The target was cytokinin riboside 5'-monophosphate phosphoribohydrolase from Alphaproteobacteria.

Target sequence: MPKLKSICVYCGSSNEVKPAYIELARALGRSLAQQDLKLVYGGGGVGLMGACARAVHEAGGEVLGIMPKFLLQKERIFEDVEHRIVDDMHTRKQMMFDESDAFIVLPGGIGTLEEAVEMLSWARLGLHAKPMAFLDEDGFWSPFFELMDHIIDGKFTPEEFRACLVHEKTPEGALSALRDRVIVMDS

Starting minibinder: SETLLDKAMKKKAKKVLAIHEERGGDEKVTKDIIRAVKFDLGVEFKKMLRAGAGKDPDFREMYKEFESLSFEQFEKKMRKFMKEAAQ

This is the structural model for those sequences.
Amino acid sequence: MPKLKSICVYCGSSNEVKPAYIELARALGRSLAQQDLKLVYGGGGVGLMGACARAVHEAGGEVLGIMPKFLLQKERIFEDVEHRIVDDMHTRKQMMFDESDAFIVLPGGIGTLEEAVEMLSWARLGLHAKPMAFLDEDGFWSPFFELMDHIIDGKFTPEEFRACLVHEKTPEGALSALRDRVIVMDS
Amino acid sequence: SETLLDKAMKKKAKKVLAIHEERGGDEKVTKDIIRAVKFDLGVEFKKMLRAGAGKDPDFREMYKEFESLSFEQFEKKMRKFMKEAAQ
């Protein structure tokens, strides 16, 4: 059977965003718990990041936060969730990858974009095939997909790379897309 | 007679067919999954090369065949194998 047991979520950490983005993060967290999917995330407790992690935990799901040392005093998940403390951002990113079967990208800023582009870059180089989906409700990521279409149309990236460019509007749609990919990946 | 690549694609075609049928024959979903299969096979074969599979002449010929296919040619073969699996 497919090995989809853990999802890494990349997302923004600002509390000053539209309430709809916060609710999307909460809805995703509930869906992860309902499907018995472990959340792997950056360990923060604010913005979409905190909303998602709390929603998983409150629904009885499993959470793993991967925190760099300099964030230890900023936020705690209020329940008995596992944390792994790492020395730097490079180690954090590698461990988030190693602990996860697939990725979901919620709305976020430059740090979220950097994380997503790094995963796309690793996939382009053939270093992994772990599936990833961008999830928004109102087209937050549409300008990025337009840029990627432009890059592919310009022949800087092959057509088959569109396999990595998954854009969904609901948590259920995103998780379904990831499960489809894992099914065809399995030998 | 079927090639090593054909054998690998036939295994994937059974899985693609199952998704195709579950999604009501949605052609966008099906084309997206076929694209994903080509990409994933590419990653798998590159991992095998890094593990030393390039010393096997049969693997090298299969990989050469794979690299020669455009997406359109790959899609045509996948859909052929899906039709065969459905019979």

Every structure here, and every gain, loss or tie, was computed rather than measured.

## Mutant 1: V37A

The swap V37A, in the binder's second helix, increased predicted affinity over the starting design. Valine had rested against target V184, which alanine only grazed. Nearby, binder D40 traded a salt bridge with target R181 for packing against M185. The smaller side chain may have let the helix settle differently, though the contacts offered no clear explanation. V37A was carried forward.

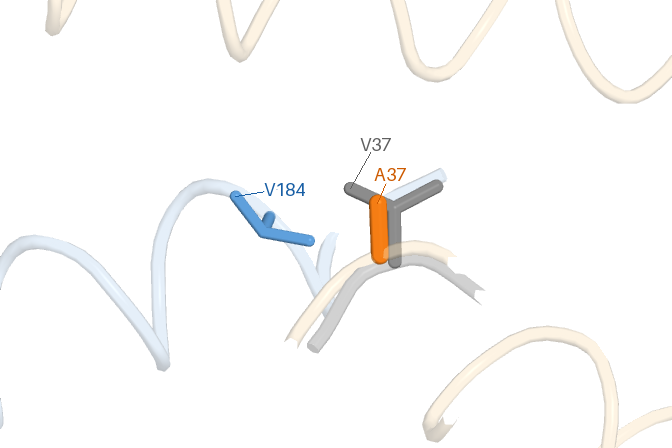
V37A beside target V184, with the old side chain in gray, the new one in orange and the target in blue. Throughout, dashed lines are the polar contacts of just the one model drawn; a bond that most other predictions lack is treated as absent in the text.

## Mutant 2: D32P

With D32P, also in helix 2, predicted affinity was about level with the best design so far. Aspartate and proline both merely brushed target R181, while binder K38 lost its salt bridge to target E160. Proline often disrupts helices, but no net cost showed here. The swap was not kept.

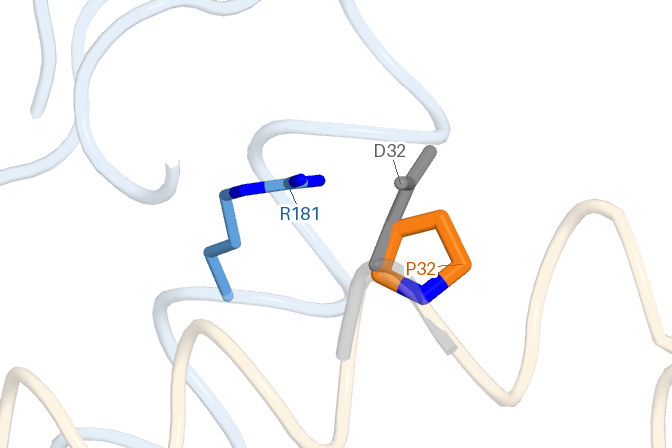
D32P next to target R181.

## Mutant 3: R23F

Making R23F in helix 1 decreased predicted affinity sharply. Arginine had formed a hydrogen bond with target S176 and a salt bridge with D180, and a phenylalanine side chain can supply neither. That loss was the likely cause, but the mutant could not be placed reliably on the target, so its contacts were unknown. The binder kept R23.

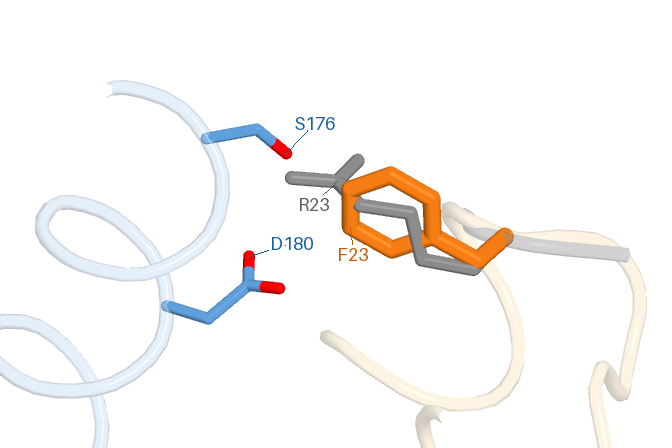
R23F laid onto the earlier design's pose, with target S176 and D180.

## Mutant 4: R35L

The helix 2 swap R35L left predicted affinity essentially unchanged. Arginine had lain against target R162 and A163, and leucine covered both while also reaching E160. This suggested that a plain hydrocarbon could stand in for the charged side chain. With nothing gained, the swap was set aside.

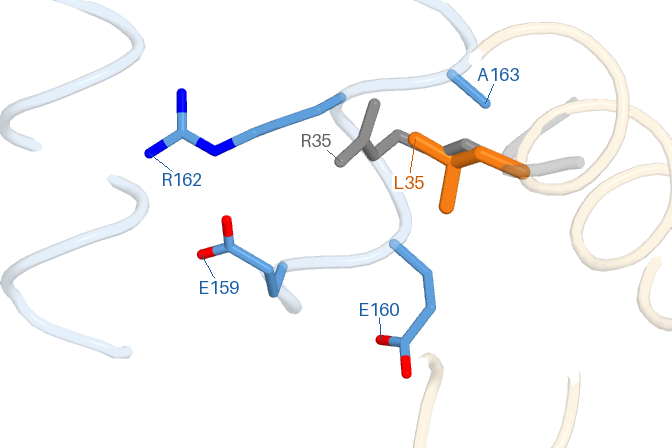
R35L among target E159, E160, R162 and A163.

## Mutant 5: I33L

I33L, in helix 2, was superior by the score to the best design so far. Leucine kept isoleucine's contacts with target D180 and R181 and extended to V184. Binder V16 also met target V184, binder F39 reached target E160, and binder R35 exchanged its contact with target A163 for a salt bridge to E159.

Leucine branches farther from the backbone than isoleucine, which generally suits a helix and may have fitted this surface better. I33L joined V37A in the design.

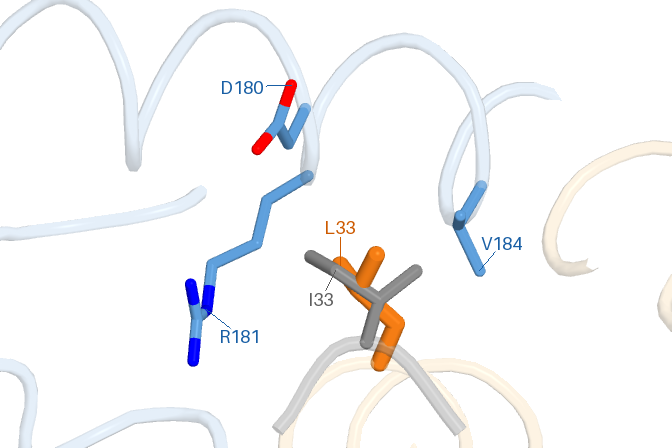
I33L facing target D180, R181 and V184.

## Mutant 6: K46R

Farther along helix 2, K46R gave a lower predicted affinity. Lysine had touched target G126 and hydrogen-bonded to the backbone of R124, despite that residue's nearby positive charge. Arginine made no lasting contact, and binder R35 and F71 both lost touch with target E159. Perhaps the broader charged group fitted poorly beside another arginine. Lysine stayed.

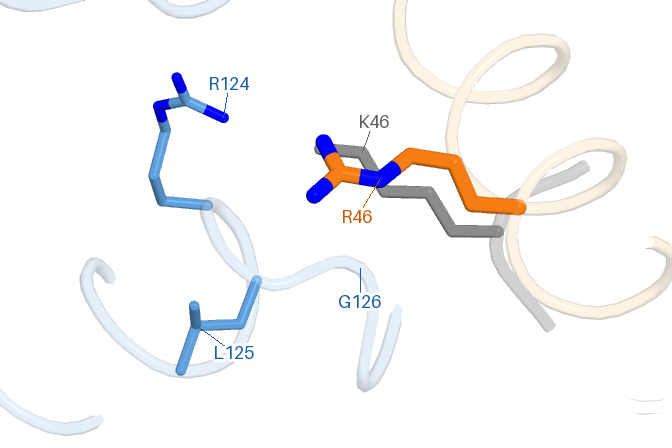
K46R near target R124, L125 and G126.

## Mutant 7: R50M

When R50M was tried in the same helix, predicted affinity decreased. Arginine had donated a hydrogen bond to the backbone of G126, in a target loop, whereas methionine hardly reached that residue. Methionine is long and flexible but has no side-chain donor, which probably explained the decline. The swap was dropped.

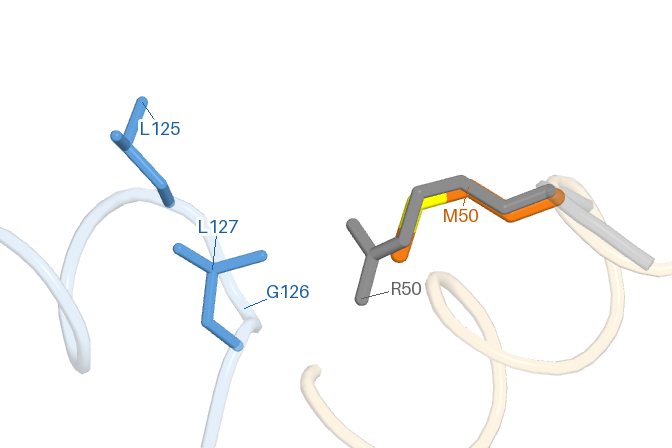
R50M alongside target L125, G126 and L127.

## Mutant 8: K47Y

The K47Y mutant was inferior by the score. On helix 2, lysine had only skimmed target G126, L127 and H128, and tyrosine found no consistent partner. Farther off, binder R35 lost its salt bridge to target E159, and binder R35 and K38 came away from target E160. The local contacts explained little, so the cost may have been indirect. The design retained K47.

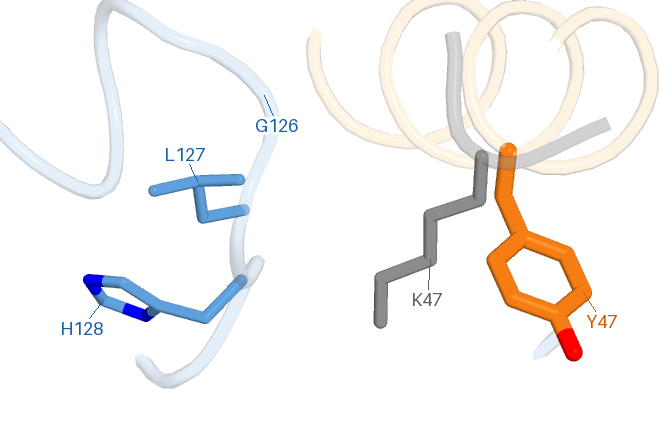
K47Y by target G126, L127 and H128.

## Mutant 9: R50A

With R50A, predicted affinity was lower than for the best design so far. Alanine lost the hydrogen bond to the backbone of target G126 and made no stable contact in its place. Binder D40 also lost a hydrogen bond to target S187, and new contacts from binder K12, A36 and D40 evidently did not compensate. Together with R50M, this pointed to a need for a long hydrogen-bond donor, and arginine remained.

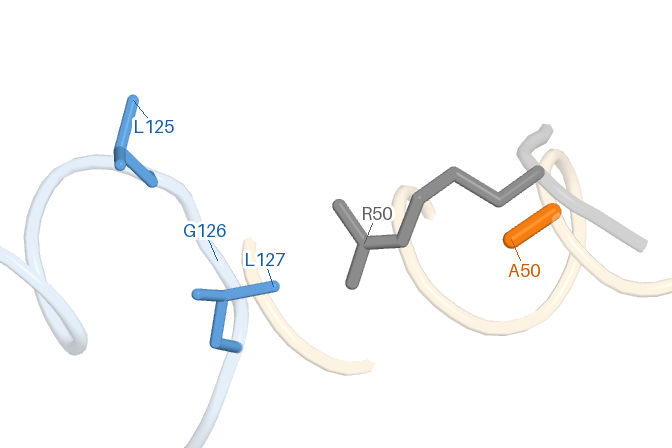
R50A with target L125, G126 and L127.

## Mutant 10: A36F

Predicted affinity for A36F, in the middle of helix 2, was higher. Alanine had contacted only target M185, while the phenylalanine ring spread across R181, V184 and M185. On helix 1, binder K12 gained a hydrogen bond to the backbone of target M185 and packing against V184 and S187.

Binder V16, F39 and D40 gave up some contact, but burying more nonpolar surface and seating K12 more closely plausibly outweighed that. A36F was kept alongside I33L and V37A.

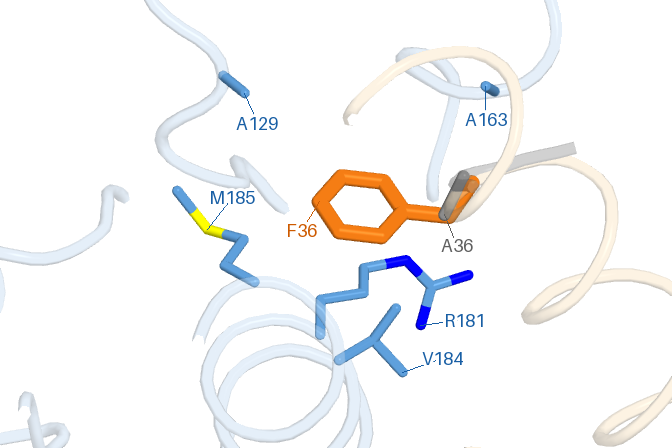
A36F amid target A129, A163, R181, V184 and M185.

## Mutant 11: R23K

Back in helix 1, R23K roughly tied with the best design so far by the score. Lysine reproduced both the hydrogen bond to target S176 and the salt bridge to D180. Set beside R23F, this suggested that the position needed a long, positively charged donor, and that either residue could serve. Arginine was left in place.

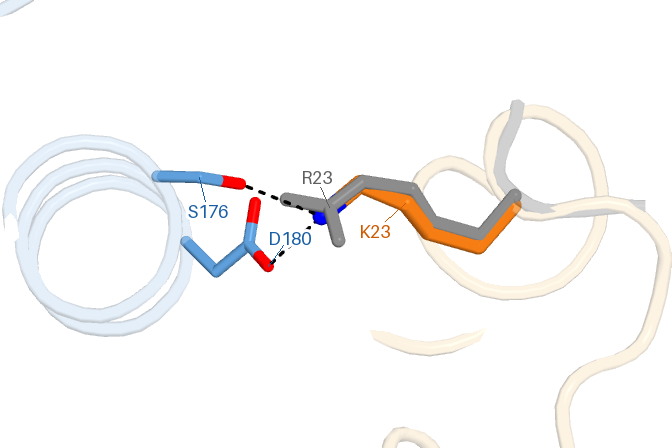
R23K opposite target S176 and D180.

## Mutant 12: R35Y

R35Y made little difference to predicted affinity. Arginine had leaned on target R162 and A163, while tyrosine made only glancing contact with A163. Since leucine had added contact and tyrosine had shed it with much the same result, this helix 2 position appeared to contribute little. The swap was not adopted.

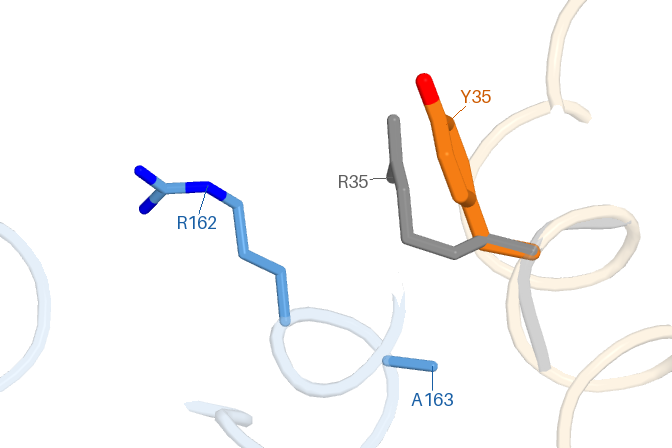
R35Y next to target R162 and A163.

## Mutant 13: D40Y

The D40Y mutant was far inferior by the score. Aspartate had sat against target M185, a helical turn from binder F36. With tyrosine there, no dependable arrangement of the complex emerged. The large ring may have crowded the interface, though there were no trustworthy contacts to confirm it. The binder kept D40.

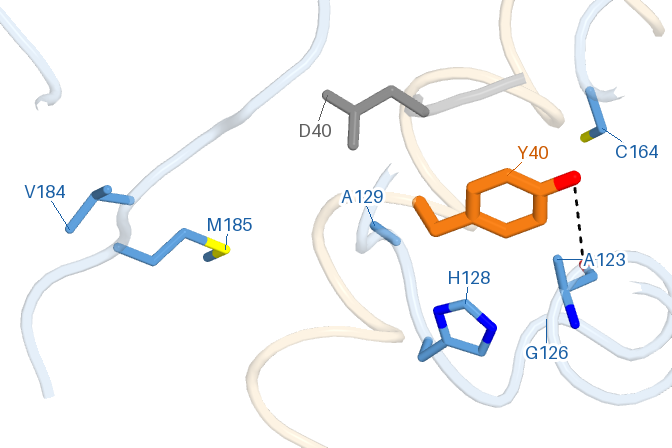
D40Y laid onto the earlier design's pose, with target A123, G126, H128, A129, C164, V184 and M185.

## Mutant 14: K12E

Reversing a charge in helix 1 with K12E brought a large decrease in predicted affinity. Lysine had hydrogen-bonded to the backbone of target V184 and M185 and lain against V184 and S187. Glutamate retained just a faint touch on target V184. Backbone carbonyl oxygens welcome lysine's ammonium group but repel a carboxylate, which likely accounted for the result. Lysine was retained.

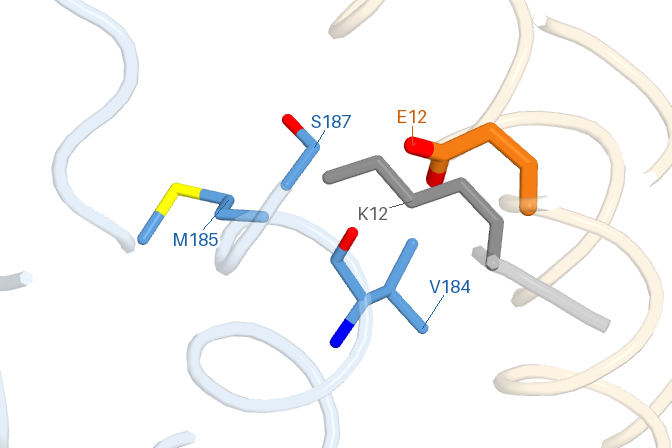
K12E beside target V184, M185 and S187.

## Mutant 15: F36L

After F36L, predicted affinity was much lower. Leucine still touched target R181, V184 and M185, and even added A163, so its partners alone did not explain the drop. However, binder K12 lost its hydrogen bond to target M185 and its contact with S187, and binder L33 parted from target R181. As both alanine and leucine trailed phenylalanine, the broad, flat ring may have helped seat the surrounding interface. Phenylalanine stayed.

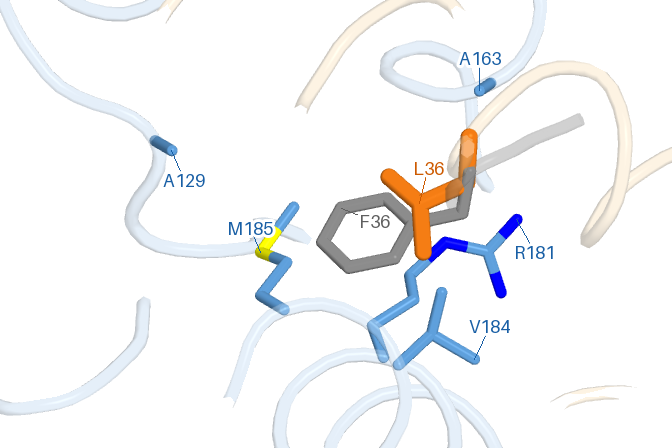
F36L among target A129, A163, R181, V184 and M185.

## Mutant 16: L33E

Introducing L33E into helix 2 decreased predicted affinity steeply. Leucine had nestled against target D180 and R181, whereas glutamate lost that packing and put a negative charge near D180. Binder K12 and K15 also lost contacts toward the end of the target chain. Repulsion between the acids, plus the loss of nonpolar surface, was the probable cause. The swap was discarded.

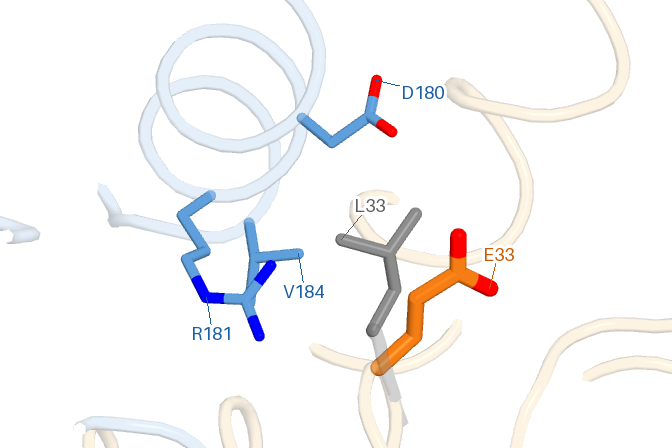
L33E facing target D180, R181 and V184.

## Mutant 17: D40K

D40K was inferior by the score to the best design so far. Lysine preserved the contact with target M185 and added A129, while binder K12 slipped off target S187. These small shifts did not clearly explain the result. Lysine and tyrosine are both larger than aspartate and both lack its negative charge, so either size or charge could have mattered. Aspartate remained.

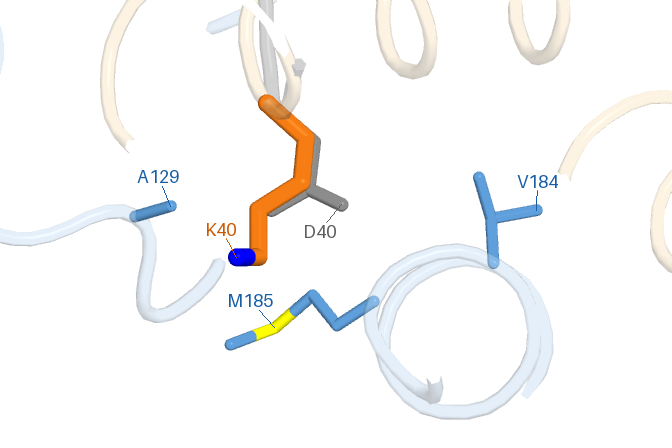
D40K near target A129, V184 and M185.

## The resulting design

The best design overall was mutant 10, which combined I33L, A36F and V37A. Its predicted affinity was far higher than that of the starting design, and its interface was modelled with confidence.

Final sequence: SETLLDKAMKKKAKKVLAIHEERGGDEKVTKDLIRFAKFDLGVEFKKMLRAGAGKDPDFREMYKEFESLSFEQFEKKMRKFMKEAAQ

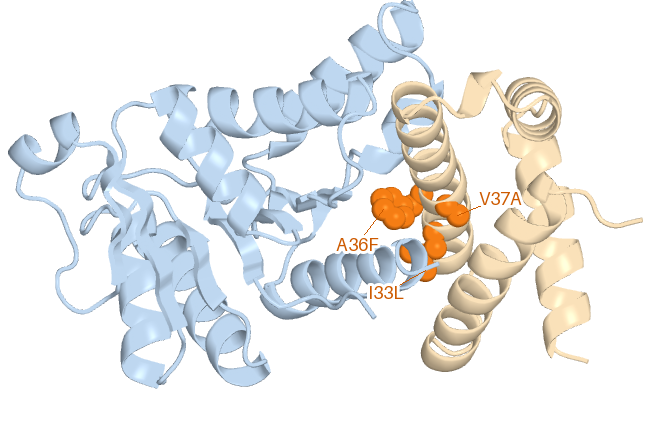
The whole final complex, with the target in pale blue, the binder in pale orange and the side chains from I33L, A36F and V37A as orange spheres.

## What this target wants from a binder

The predictions favored nonpolar packing from binder helix 2 against the target stretch from D180 to M185, and shape seemed to matter. Leucine was preferred to isoleucine at binder position 33, phenylalanine to alanine or leucine at 36, and alanine to valine at 37. At 40, the small, acidic aspartate did best.

Around that patch, the predictions favored long, positively charged hydrogen-bond donors. These were lysine at binder position 12 for the backbone of target V184 and M185, arginine or lysine at 23 for target S176 and D180, lysine at 46 for the backbone of target R124, and arginine at 50 for that of target G126. Binder K15, I19, K38, F39 and V43 also lined the modelled interface, but their preferences went untested. Positions 32 and 35 tolerated the swaps tried.

The changes to avoid most, by predicted affinity, were glutamate at binder position 12 or 33, an aromatic ring at 23 or 40, and leucine in place of the ring at 36. Lysine at 40, arginine at 46, tyrosine at 47 and removal of the donor at 50 carried smaller but clear predicted costs.